# An antibody Fv against a gene transfer agent family protein

The target is a gene transfer agent family protein: MDFDDQLRRYFATDDLMSVTPDVLASGIEHMRVDFGLAQDGERRFALWAMLHMFGAAPDLDVAFDNEEDRNSARNLMELLERAAPE

The starting Fv, numbered sequentially along each chain: VH: QVQLEQSGAEVKKPGSSVKVSCKASGPPLIYYYISWVRQAPGQGLEWMGRINSTSGTANYAQKFQGRVTFTADKSTATSYMELRSLKSEDTAVYYCARSIVLSRSNAFKVWGLGTTVTVSS VL: DIVMTQSPLSLPVIPGEPASISCRSSQSLLDSNGYNYLDWYLQKPGQSPQLLIYLASNRASGVPDRFSGSGSGTDFTLTISRVEAEDVGVYYCLQNTQRLPFTFGGGTKLEIK

Predicted starting complex, target first:
Amino acid sequence: MDFDDQLRRYFATDDLMSVTPDVLASGIEHMRVDFGLAQDGERRFALWAMLHMFGAAPDLDVAFDNEEDRNSARNLMELLERAAPE
Amino acid sequence: QVQLEQSGAEVKKPGSSVKVSCKASGPPLIYYYISWVRQAPGQGLEWMGRINSTSGTANYAQKFQGRVTFTADKSTATSYMELRSLKSEDTAVYYCARSIVLSRSNAFKVWGLGTTVTVSS
Amino acid sequence: DIVMTQSPLSLPVIPGEPASISCRSSQSLLDSNGYNYLDWYLQKPGQSPQLLIYLASNRASGVPDRFSGSGSGTDFTLTISRVEAEDVGVYYCLQNTQRLPFTFGGGTKLEIK
């Protein structure tokens, strides 16, 4: 699931810039709890990506048990640092 | 509430350079683009390029390639646009605008108030 | 570069009546993900541009529902169902596909008759 859907779930808006600091901190903490409880791989990756956008994600070795998921996360990190998508 | 705070108006001579700043305040999102958009008096909007706020990697519209440099200082959440070899046709309001790297949309949801740059002899 | 053509250039309207603004692109703005990468912005006199519509048809937060966007591919329309005095300004479409550079339309000035 994509970033905009996660914003609406955790912050009740797709416009993060209108969110107060208290709501932001609460939403990030909610994401951390949900990440710790999530068992579905797609859900875990989506939550990790969200947390990473805020600098709040755990290290890849802690976050993922398998190399395929860790490589997917590395690919996302490289994408996030480009000025233009390919 | 996120705001993009831009530096003040500049009056410059032809051949000189100008550096405009754009400081983001608000939530600590670490992956976003800052685009620079200019508007000459009585004219439309013109996209100049964008910078990734974290990596400092930039893309420039071909028209400005070689004359403009974008930089970013992630520790202060401030982006900069430097336009060199100024000409009178560079007289414009320069806006910064923010979009989110991971978002489906490339929309500019937040805009600075603009910085007026006047180039006159 | 993708060329964006807006029409009309000037649009005088009577308050309470509908208005339509057209935007055409030289290449399709429809991405393989199924979205059209076309935004609409309003620049009120003396102000910065503000987002009205993104991805062709989605209203931005706080934008009144009298504004709607439609179209796909190369042909897009912004519709104001009942123009109000506060709607005056210049409307710009923007294509922001993954094919840089992003390009704006030339603008449509909406003014009260």

Every effect reported here rests on how a structure prediction model rates the interface, so structures and outcomes alike are computed, not measured.

## CDR-H1, CDR-H2 and the target's tail

The first variant, heavy-chain Ile30→Lys + Lys109→Arg, scores above the starting Fv and becomes the working design. Lys30 keeps the backbone-to-backbone hydrogen bond with target Met53 and adds packing against Met53 and Gly55, perhaps because its long side chain can lie along the surface. Arg109 bonds to the target's Asp14 backbone just as lysine does. The new contacts are at position 30, but the two mutations are not tested separately.

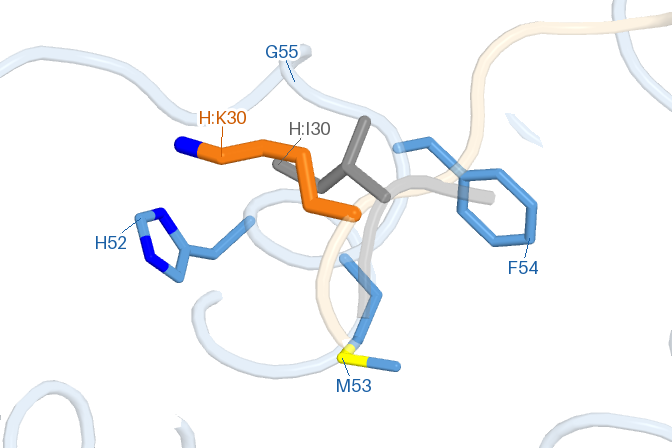
Heavy-chain Ile30→Lys near target His52, Met53 and Gly55, with the old side chain gray, the new one orange and target residues blue. Each close-up shows one of several predicted models, with close polar atoms joined by dashes; the discussion ignores those that don't recur across predictions.

Heavy-chain Lys30→Arg + Asn52→Leu is expected to hurt, so the working design stands. Arg30 trades its packing for a hydrogen bond to target His52. Asn52 hydrogen-bonds to the backbone of target Leu80, Glu81 and Arg82, where a helix gives way to the C-terminal tail. Leucine is similar in size but has no polar group, and only rests against Arg82 and Ala83. Heavy-chain Tyr33 and Arg50 also lose their bonds to the tail, suggesting that these contacts support one another.

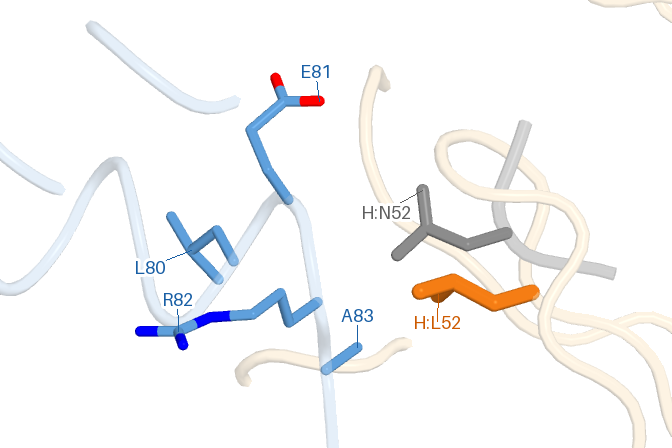
Heavy-chain Asn52→Leu beside target Leu80, Glu81, Arg82 and Ala83.

Heavy-chain Thr57→His + light-chain Ala60→Ile is predicted to be helpful, and both mutations are carried forward. His57 packs on target Ala83, as threonine does. Ile60 reaches target Asp14, whereas alanine has no steady contact. Nearby, light-chain Tyr54 gains a hydrogen bond to target Arg8, and light-chain Ser61 gains one to the Asp14 backbone. A closer fit of the light chain may outweigh the loss of heavy-chain Arg104's salt bridge with target Asp2.

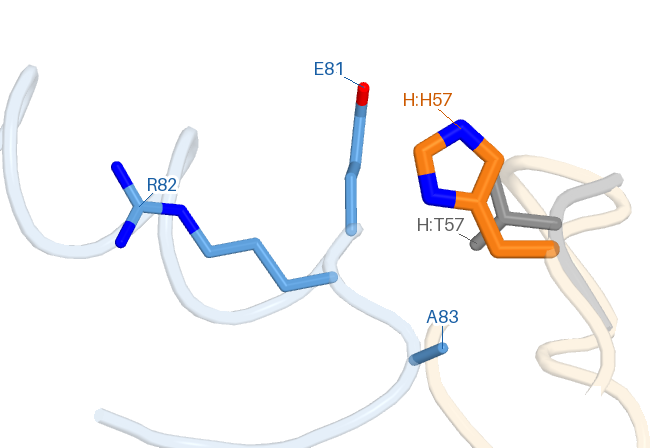
Heavy-chain Thr57→His beside target Glu81, Arg82 and Ala83.

## The surface around target Met53

Heavy-chain Pro27→Ile + Ile100→Val + Leu102→Asn scores below the working design and is set aside. Ile27 extends proline's contact with target Leu24 to Leu16, Val19 and Phe54, and Val100 still meets target Phe3. However, Leu102 lies against a hydrophobic patch of target Phe3, Ala49, Met53 and Leu80, and asparagine retains only Leu80. A polar amide is a poor partner for that patch and a plausible cause, though the shorter Val100 may contribute.

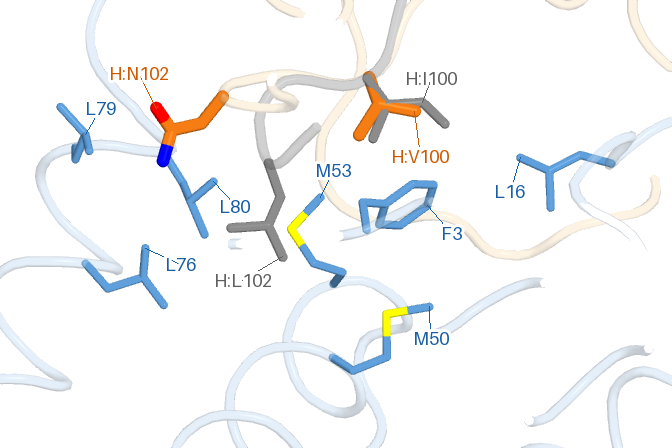
Heavy-chain Leu102→Asn and Ile100→Val near target Phe3, Met53 and Leu80.

The pair heavy-chain Lys30→Ile + His57→Ser is predicted to be harmful and is not kept. Ile30 holds on to target Met53 but misses Gly55, while Ser57 still touches target Ala83. Heavy-chain Tyr31 and Thr54 both lose their packing on target Glu81. The result fits a preference for lysine at 30, histidine at 57, or both.

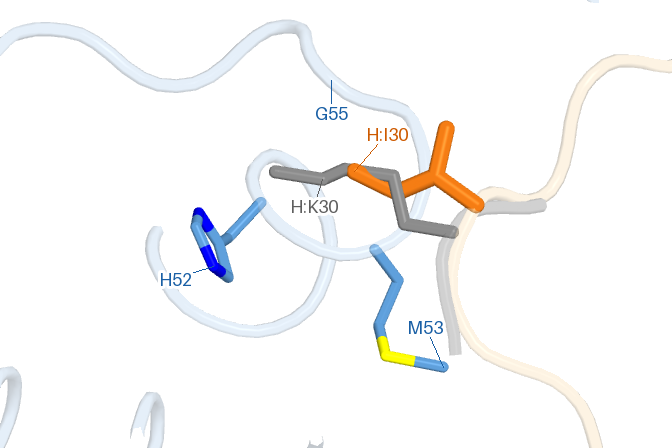
Heavy-chain Lys30→Ile beside target His52, Met53 and Gly55.

With heavy-chain Lys30→Trp + Arg50→Ile + Val101→Phe, the Fv scores far below the working design, which stays in place. The complex is too uncertain for new contacts to be read. Isoleucine cannot supply Arg50's hydrogen bond to the target's Ala83 backbone, and bulky rings may not fit where Lys30 meets target Met53 and Val101 meets target Leu80. Any of the three could be responsible.

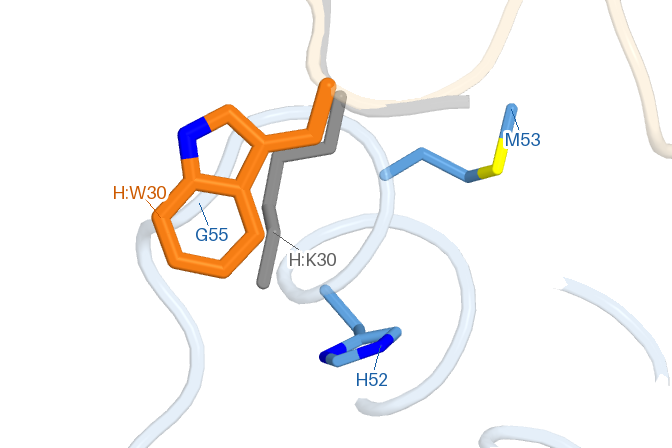
Heavy-chain Lys30→Trp near target His52, Met53 and Gly55.

## Polar contacts at target Asp14 and His52

Heavy-chain Pro28→Ile + Arg109→Lys + light-chain Asn58→Thr is expected to help, and all three enter the working design. At this stage Arg109 has a salt bridge with target Asp4. The restored lysine keeps it and also hydrogen-bonds to the target's Asp14 backbone, so one positive group serves two sites. Ile28 only grazes target Met53 and Phe54, and Thr58 makes a faint new contact with target Arg8. Lys109 offers the clearest chemical explanation, although it is not isolated.

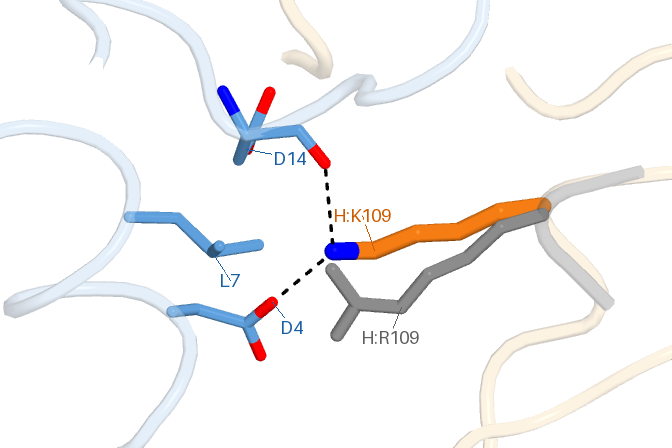
Heavy-chain Arg109→Lys with target Asp4, Leu7 and Asp14.

Light-chain Ser61→Asn, on its own, is expected to hurt substantially and is dropped. Ser61 sits against a target loop, hydrogen-bonding to Thr13 and to both the side chain and backbone of Asp14. Asparagine keeps the Thr13 contacts and the bond from its own backbone to Asp14, but loses the other Asp14 bonds. Several heavy-chain contacts also disappear. The site probably suits a small hydroxyl better than a larger amide.

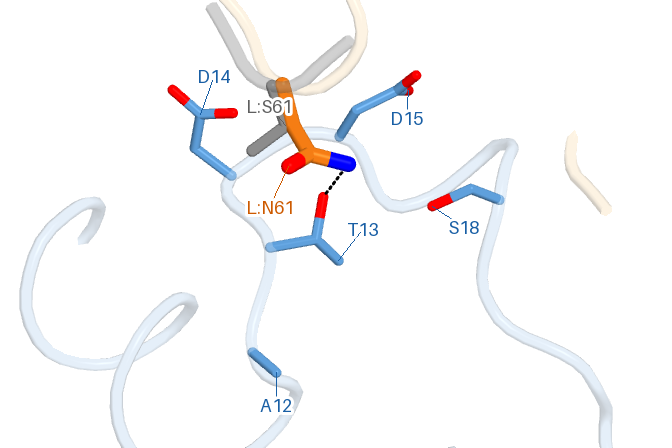
Light-chain Ser61→Asn beside target Thr13, Asp14 and Asp15.

The single mutation heavy-chain Tyr31→His scores above the working design and is adopted. Histidine preserves the hydrogen bond to target His52 and the packing on Met53 and Leu80, while giving up packing on His52 and Glu81. Heavy-chain Arg104 regains its salt bridge with target Asp2, but that bridge also appears in lower-scoring variants. The smaller ring may simply fit more comfortably; the contacts alone do not explain the gain.

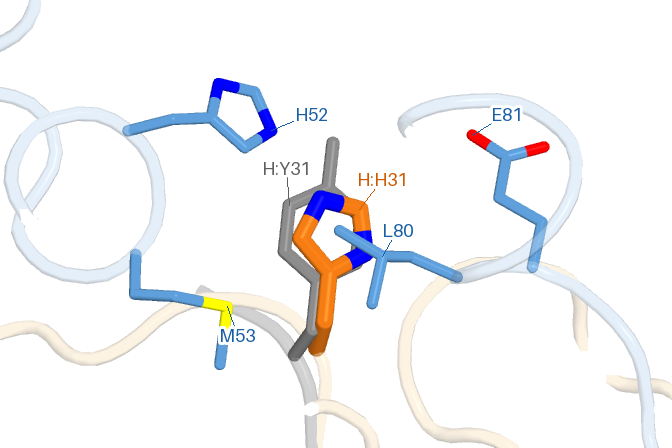
Heavy-chain Tyr31→His among target His52, Met53, Leu80 and Glu81.

## CDR-H2 and the backbone around target Glu81

Heavy-chain Ser55→Leu + Ala58→Pro is predicted to be very harmful, and neither mutation is kept. Leu55 packs on target Glu81 and Arg82 but cannot make serine's hydrogen bond to the Glu81 backbone. Pro58 loses alanine's light touch on target Ala83 and, with its constrained backbone, may reshape the loop. Heavy-chain Tyr33 loses its hold on the tail as well. Extra packing seems a poor substitute for hydrogen bonds here.

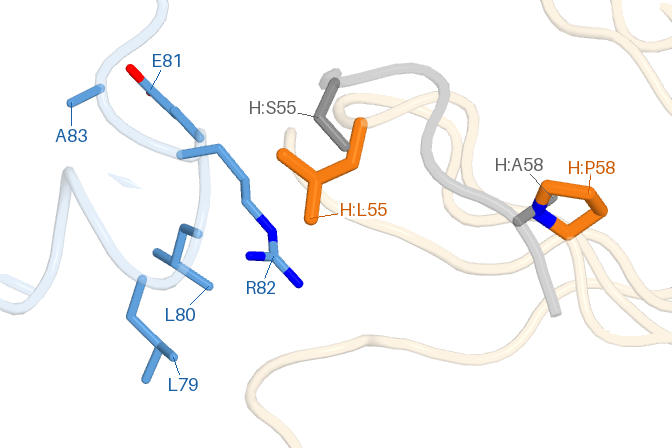
Heavy-chain Ser55→Leu and Ala58→Pro near target Glu81, Arg82 and Ala83.

Heavy-chain Ser55→Asp + light-chain Ser61→Asp scores far below the working design and is discarded. No reliable binding arrangement emerges, so only the old contacts offer clues. Ser55 lies against target Glu81, and Ser61 against target Thr13 and Asp14. Each mutation would replace a hydroxyl that can donate a hydrogen bond with a negative charge beside an acidic residue, making repulsion a reasonable guess.

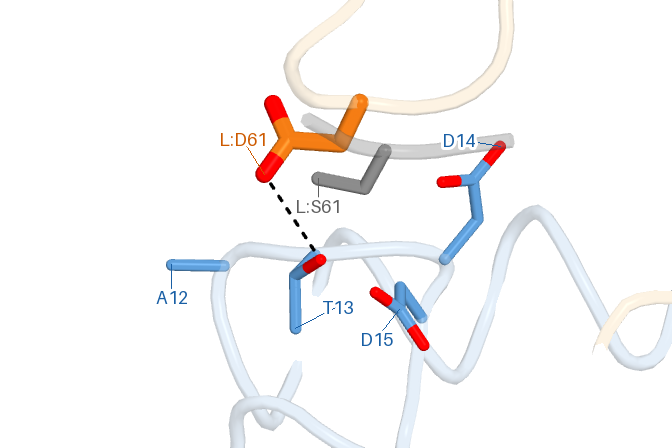
Light-chain Ser61→Asp near target Thr13, Asp14 and Asp15.

The combination heavy-chain Tyr33→Phe + Asn52→Ser + Thr54→Ser is expected to hurt badly, leaving the working design unchanged. Phe33 still packs on target Ala83, but lacks the hydroxyl that bonds to the Arg82 and Ala83 backbone. Ser52 makes none of asparagine's bonds and only brushes the tail, while Ser54 retains the packing on target Glu81. These conservative-looking swaps remove much of the polar network, which likely explains the drop.

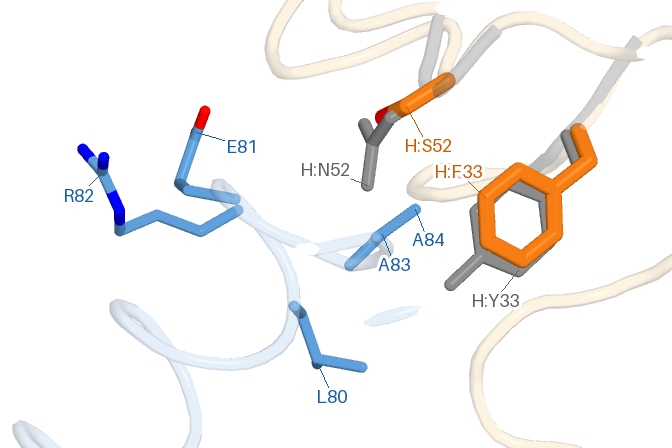
Heavy-chain Asn52→Ser and Tyr33→Phe along target Leu80 through Ala84.

Heavy-chain Asn52→Glu + Arg104→Lys also scores far below the working design and is not retained. Charged glutamate cannot donate hydrogen bonds to backbone carbonyls, and Glu52 has no steady target contact. Heavy-chain Tyr33 again loses its bonds to the tail. Lys104 forms salt bridges with target Asp4 and Asp14 in place of arginine's contacts with Asp2. All three replacements for Asn52 lose its hydrogen bonds and accompany lower scores, though each comes with other mutations.

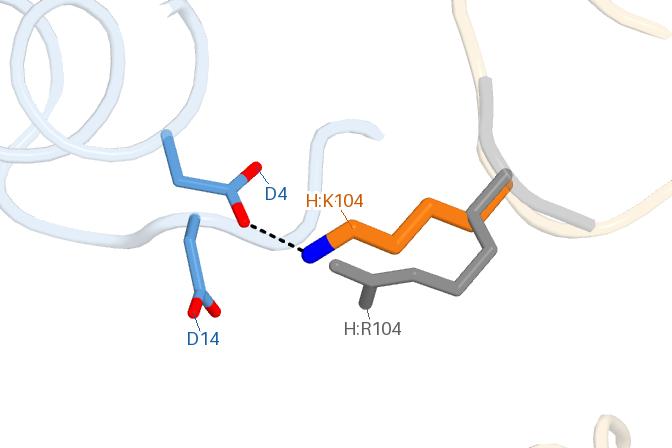
Heavy-chain Arg104→Lys with target Asp4 and Asp14, the old binder laid onto the new pose.

## The side chains around target Phe3

For heavy-chain Ile100→Leu + light-chain Thr58→Tyr, the predicted harm is large, and the working design stands. The model cannot place the Fv with confidence. Leucine moves the branch point of a side chain that packs on target Phe3, and tyrosine adds a large ring where threonine just reaches target Arg8. Either might disturb the fit.

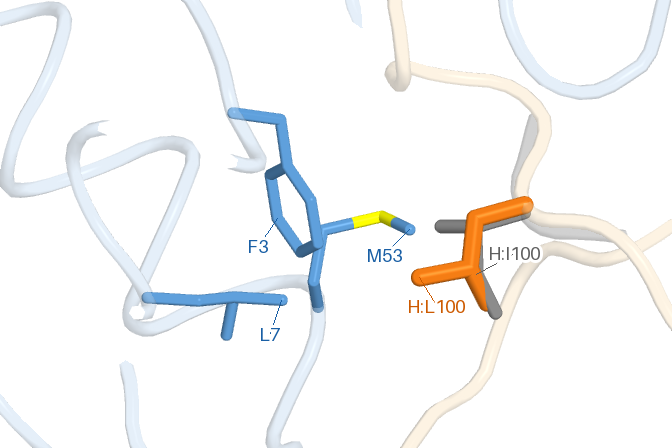
Heavy-chain Ile100→Leu near target Phe3, Leu7 and Met53.

Heavy-chain His31→Tyr + Arg50→Tyr + Ile100→Leu is predicted to be very harmful and is set aside. Leu100 still touches target Phe3, and Tyr31, already the less favored choice, recovers packing on target His52. Tyr50 exchanges arginine's hydrogen bond to the target's Ala83 backbone for packing on Ala84 and Pro85. Heavy-chain Tyr33 and Asn52 also lose bonds to the tail, so disruption there is one likely contributor.

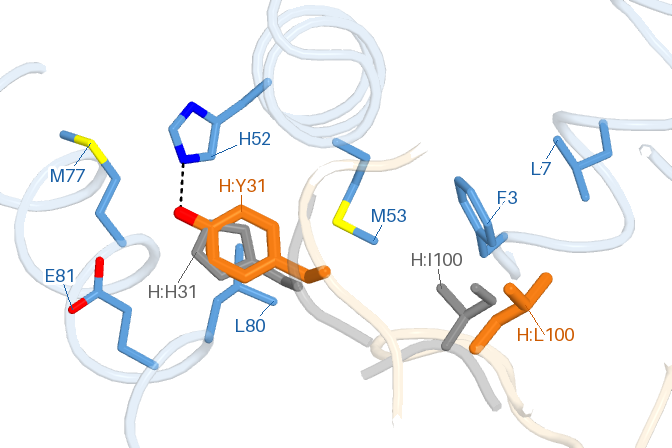
Heavy-chain His31→Tyr and Ile100→Leu near target Phe3, His52, Met53 and Leu80.

Heavy-chain Leu29→Ile is predicted to be harmless, scoring about level with the working design, which keeps leucine. Isoleucine maintains the packing on target Met53 and Phe54 and adds Phe3. This hydrophobic spot appears to accept either shape, and the added contact brings no clear benefit.

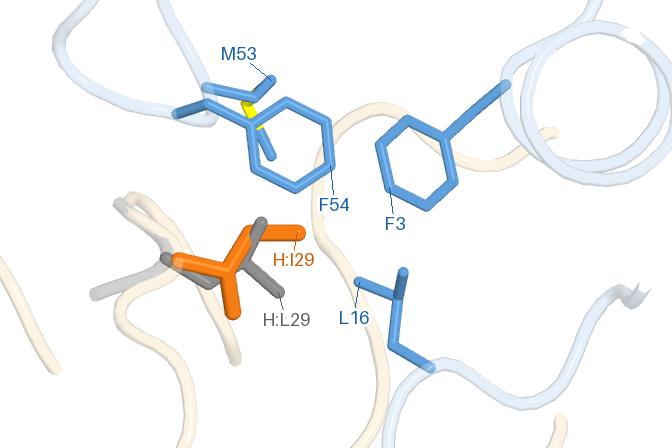
Heavy-chain Leu29→Ile beside target Phe3, Met53 and Phe54.

Heavy-chain Ile100→Thr alone scores far below the working design, so isoleucine stays. Threonine still touches target Phe3, but offers less hydrocarbon and brings a hydroxyl to a nonpolar site. Farther away, heavy-chain Tyr33 loses its bonds and packing at the tail. Ile100 may therefore help position the loops as a whole. Valine and leucine also appear only in lower-scoring variants, suggesting that both size and shape matter, although only threonine is tested alone.

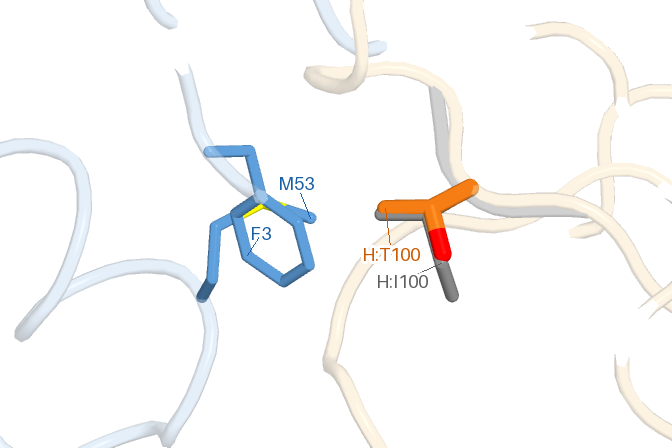
Heavy-chain Ile100→Thr beside target Phe3 and Met53.

## The whole interface

The best design is the one reached with heavy-chain Tyr31→His. It also carries heavy-chain Pro28→Ile + Ile30→Lys + Thr57→His and light-chain Asn58→Thr + Ala60→Ile. It scores far above the starting Fv, and its interface is predicted with confidence.

Its sequences are: VH: QVQLEQSGAEVKKPGSSVKVSCKASGPILKHYYISWVRQAPGQGLEWMGRINSTSGHANYAQKFQGRVTFTADKSTATSYMELRSLKSEDTAVYYCARSIVLSRSNAFKVWGLGTTVTVSS VL: DIVMTQSPLSLPVIPGEPASISCRSSQSLLDSNGYNYLDWYLQKPGQSPQLLIYLASTRISGVPDRFSGSGSGTDFTLTISRVEAEDVGVYYCLQNTQRLPFTFGGGTKLEIK

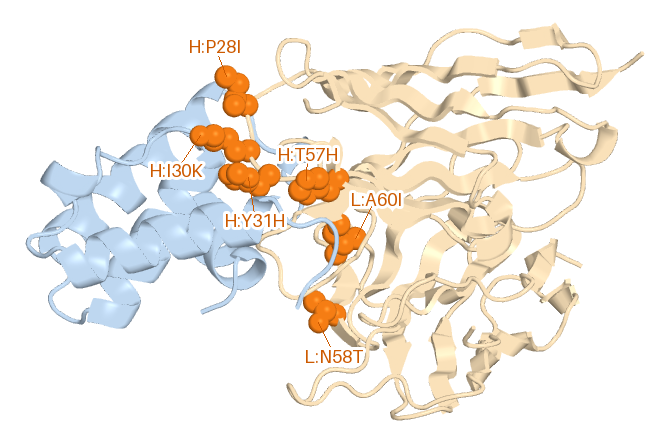
The whole final complex, with the target pale blue, the binder pale orange and side chains that differ from the start as orange spheres.

The predictions favor aliphatic side chains over the target's hydrophobic patch of Phe3, Ala49, Met53, Phe54 and Leu80. Heavy-chain Ile100, Val101 and Leu102 cover much of it, with leucine or isoleucine at heavy-chain 29. At its edge, the favored heavy-chain residues are His31, bonded to target His52, and Lys30, lying against target Met53.

Along the target's backbone from Leu80 to Ala83, they favor the hydrogen-bonding side chains of heavy-chain Tyr33, Arg50, Asn52 and Ser55. Near target Asp2, Asp4 and Asp14, they favor positive charges at heavy-chain Arg104 and Lys109, with a small serine at light-chain 61 against target Thr13 and Asp14.

The predictions weigh against polar residues in the hydrophobic patch, aspartates beside the target's acids, a larger side chain at light-chain 61, and any trade of hydrogen bonds to the tail for extra packing.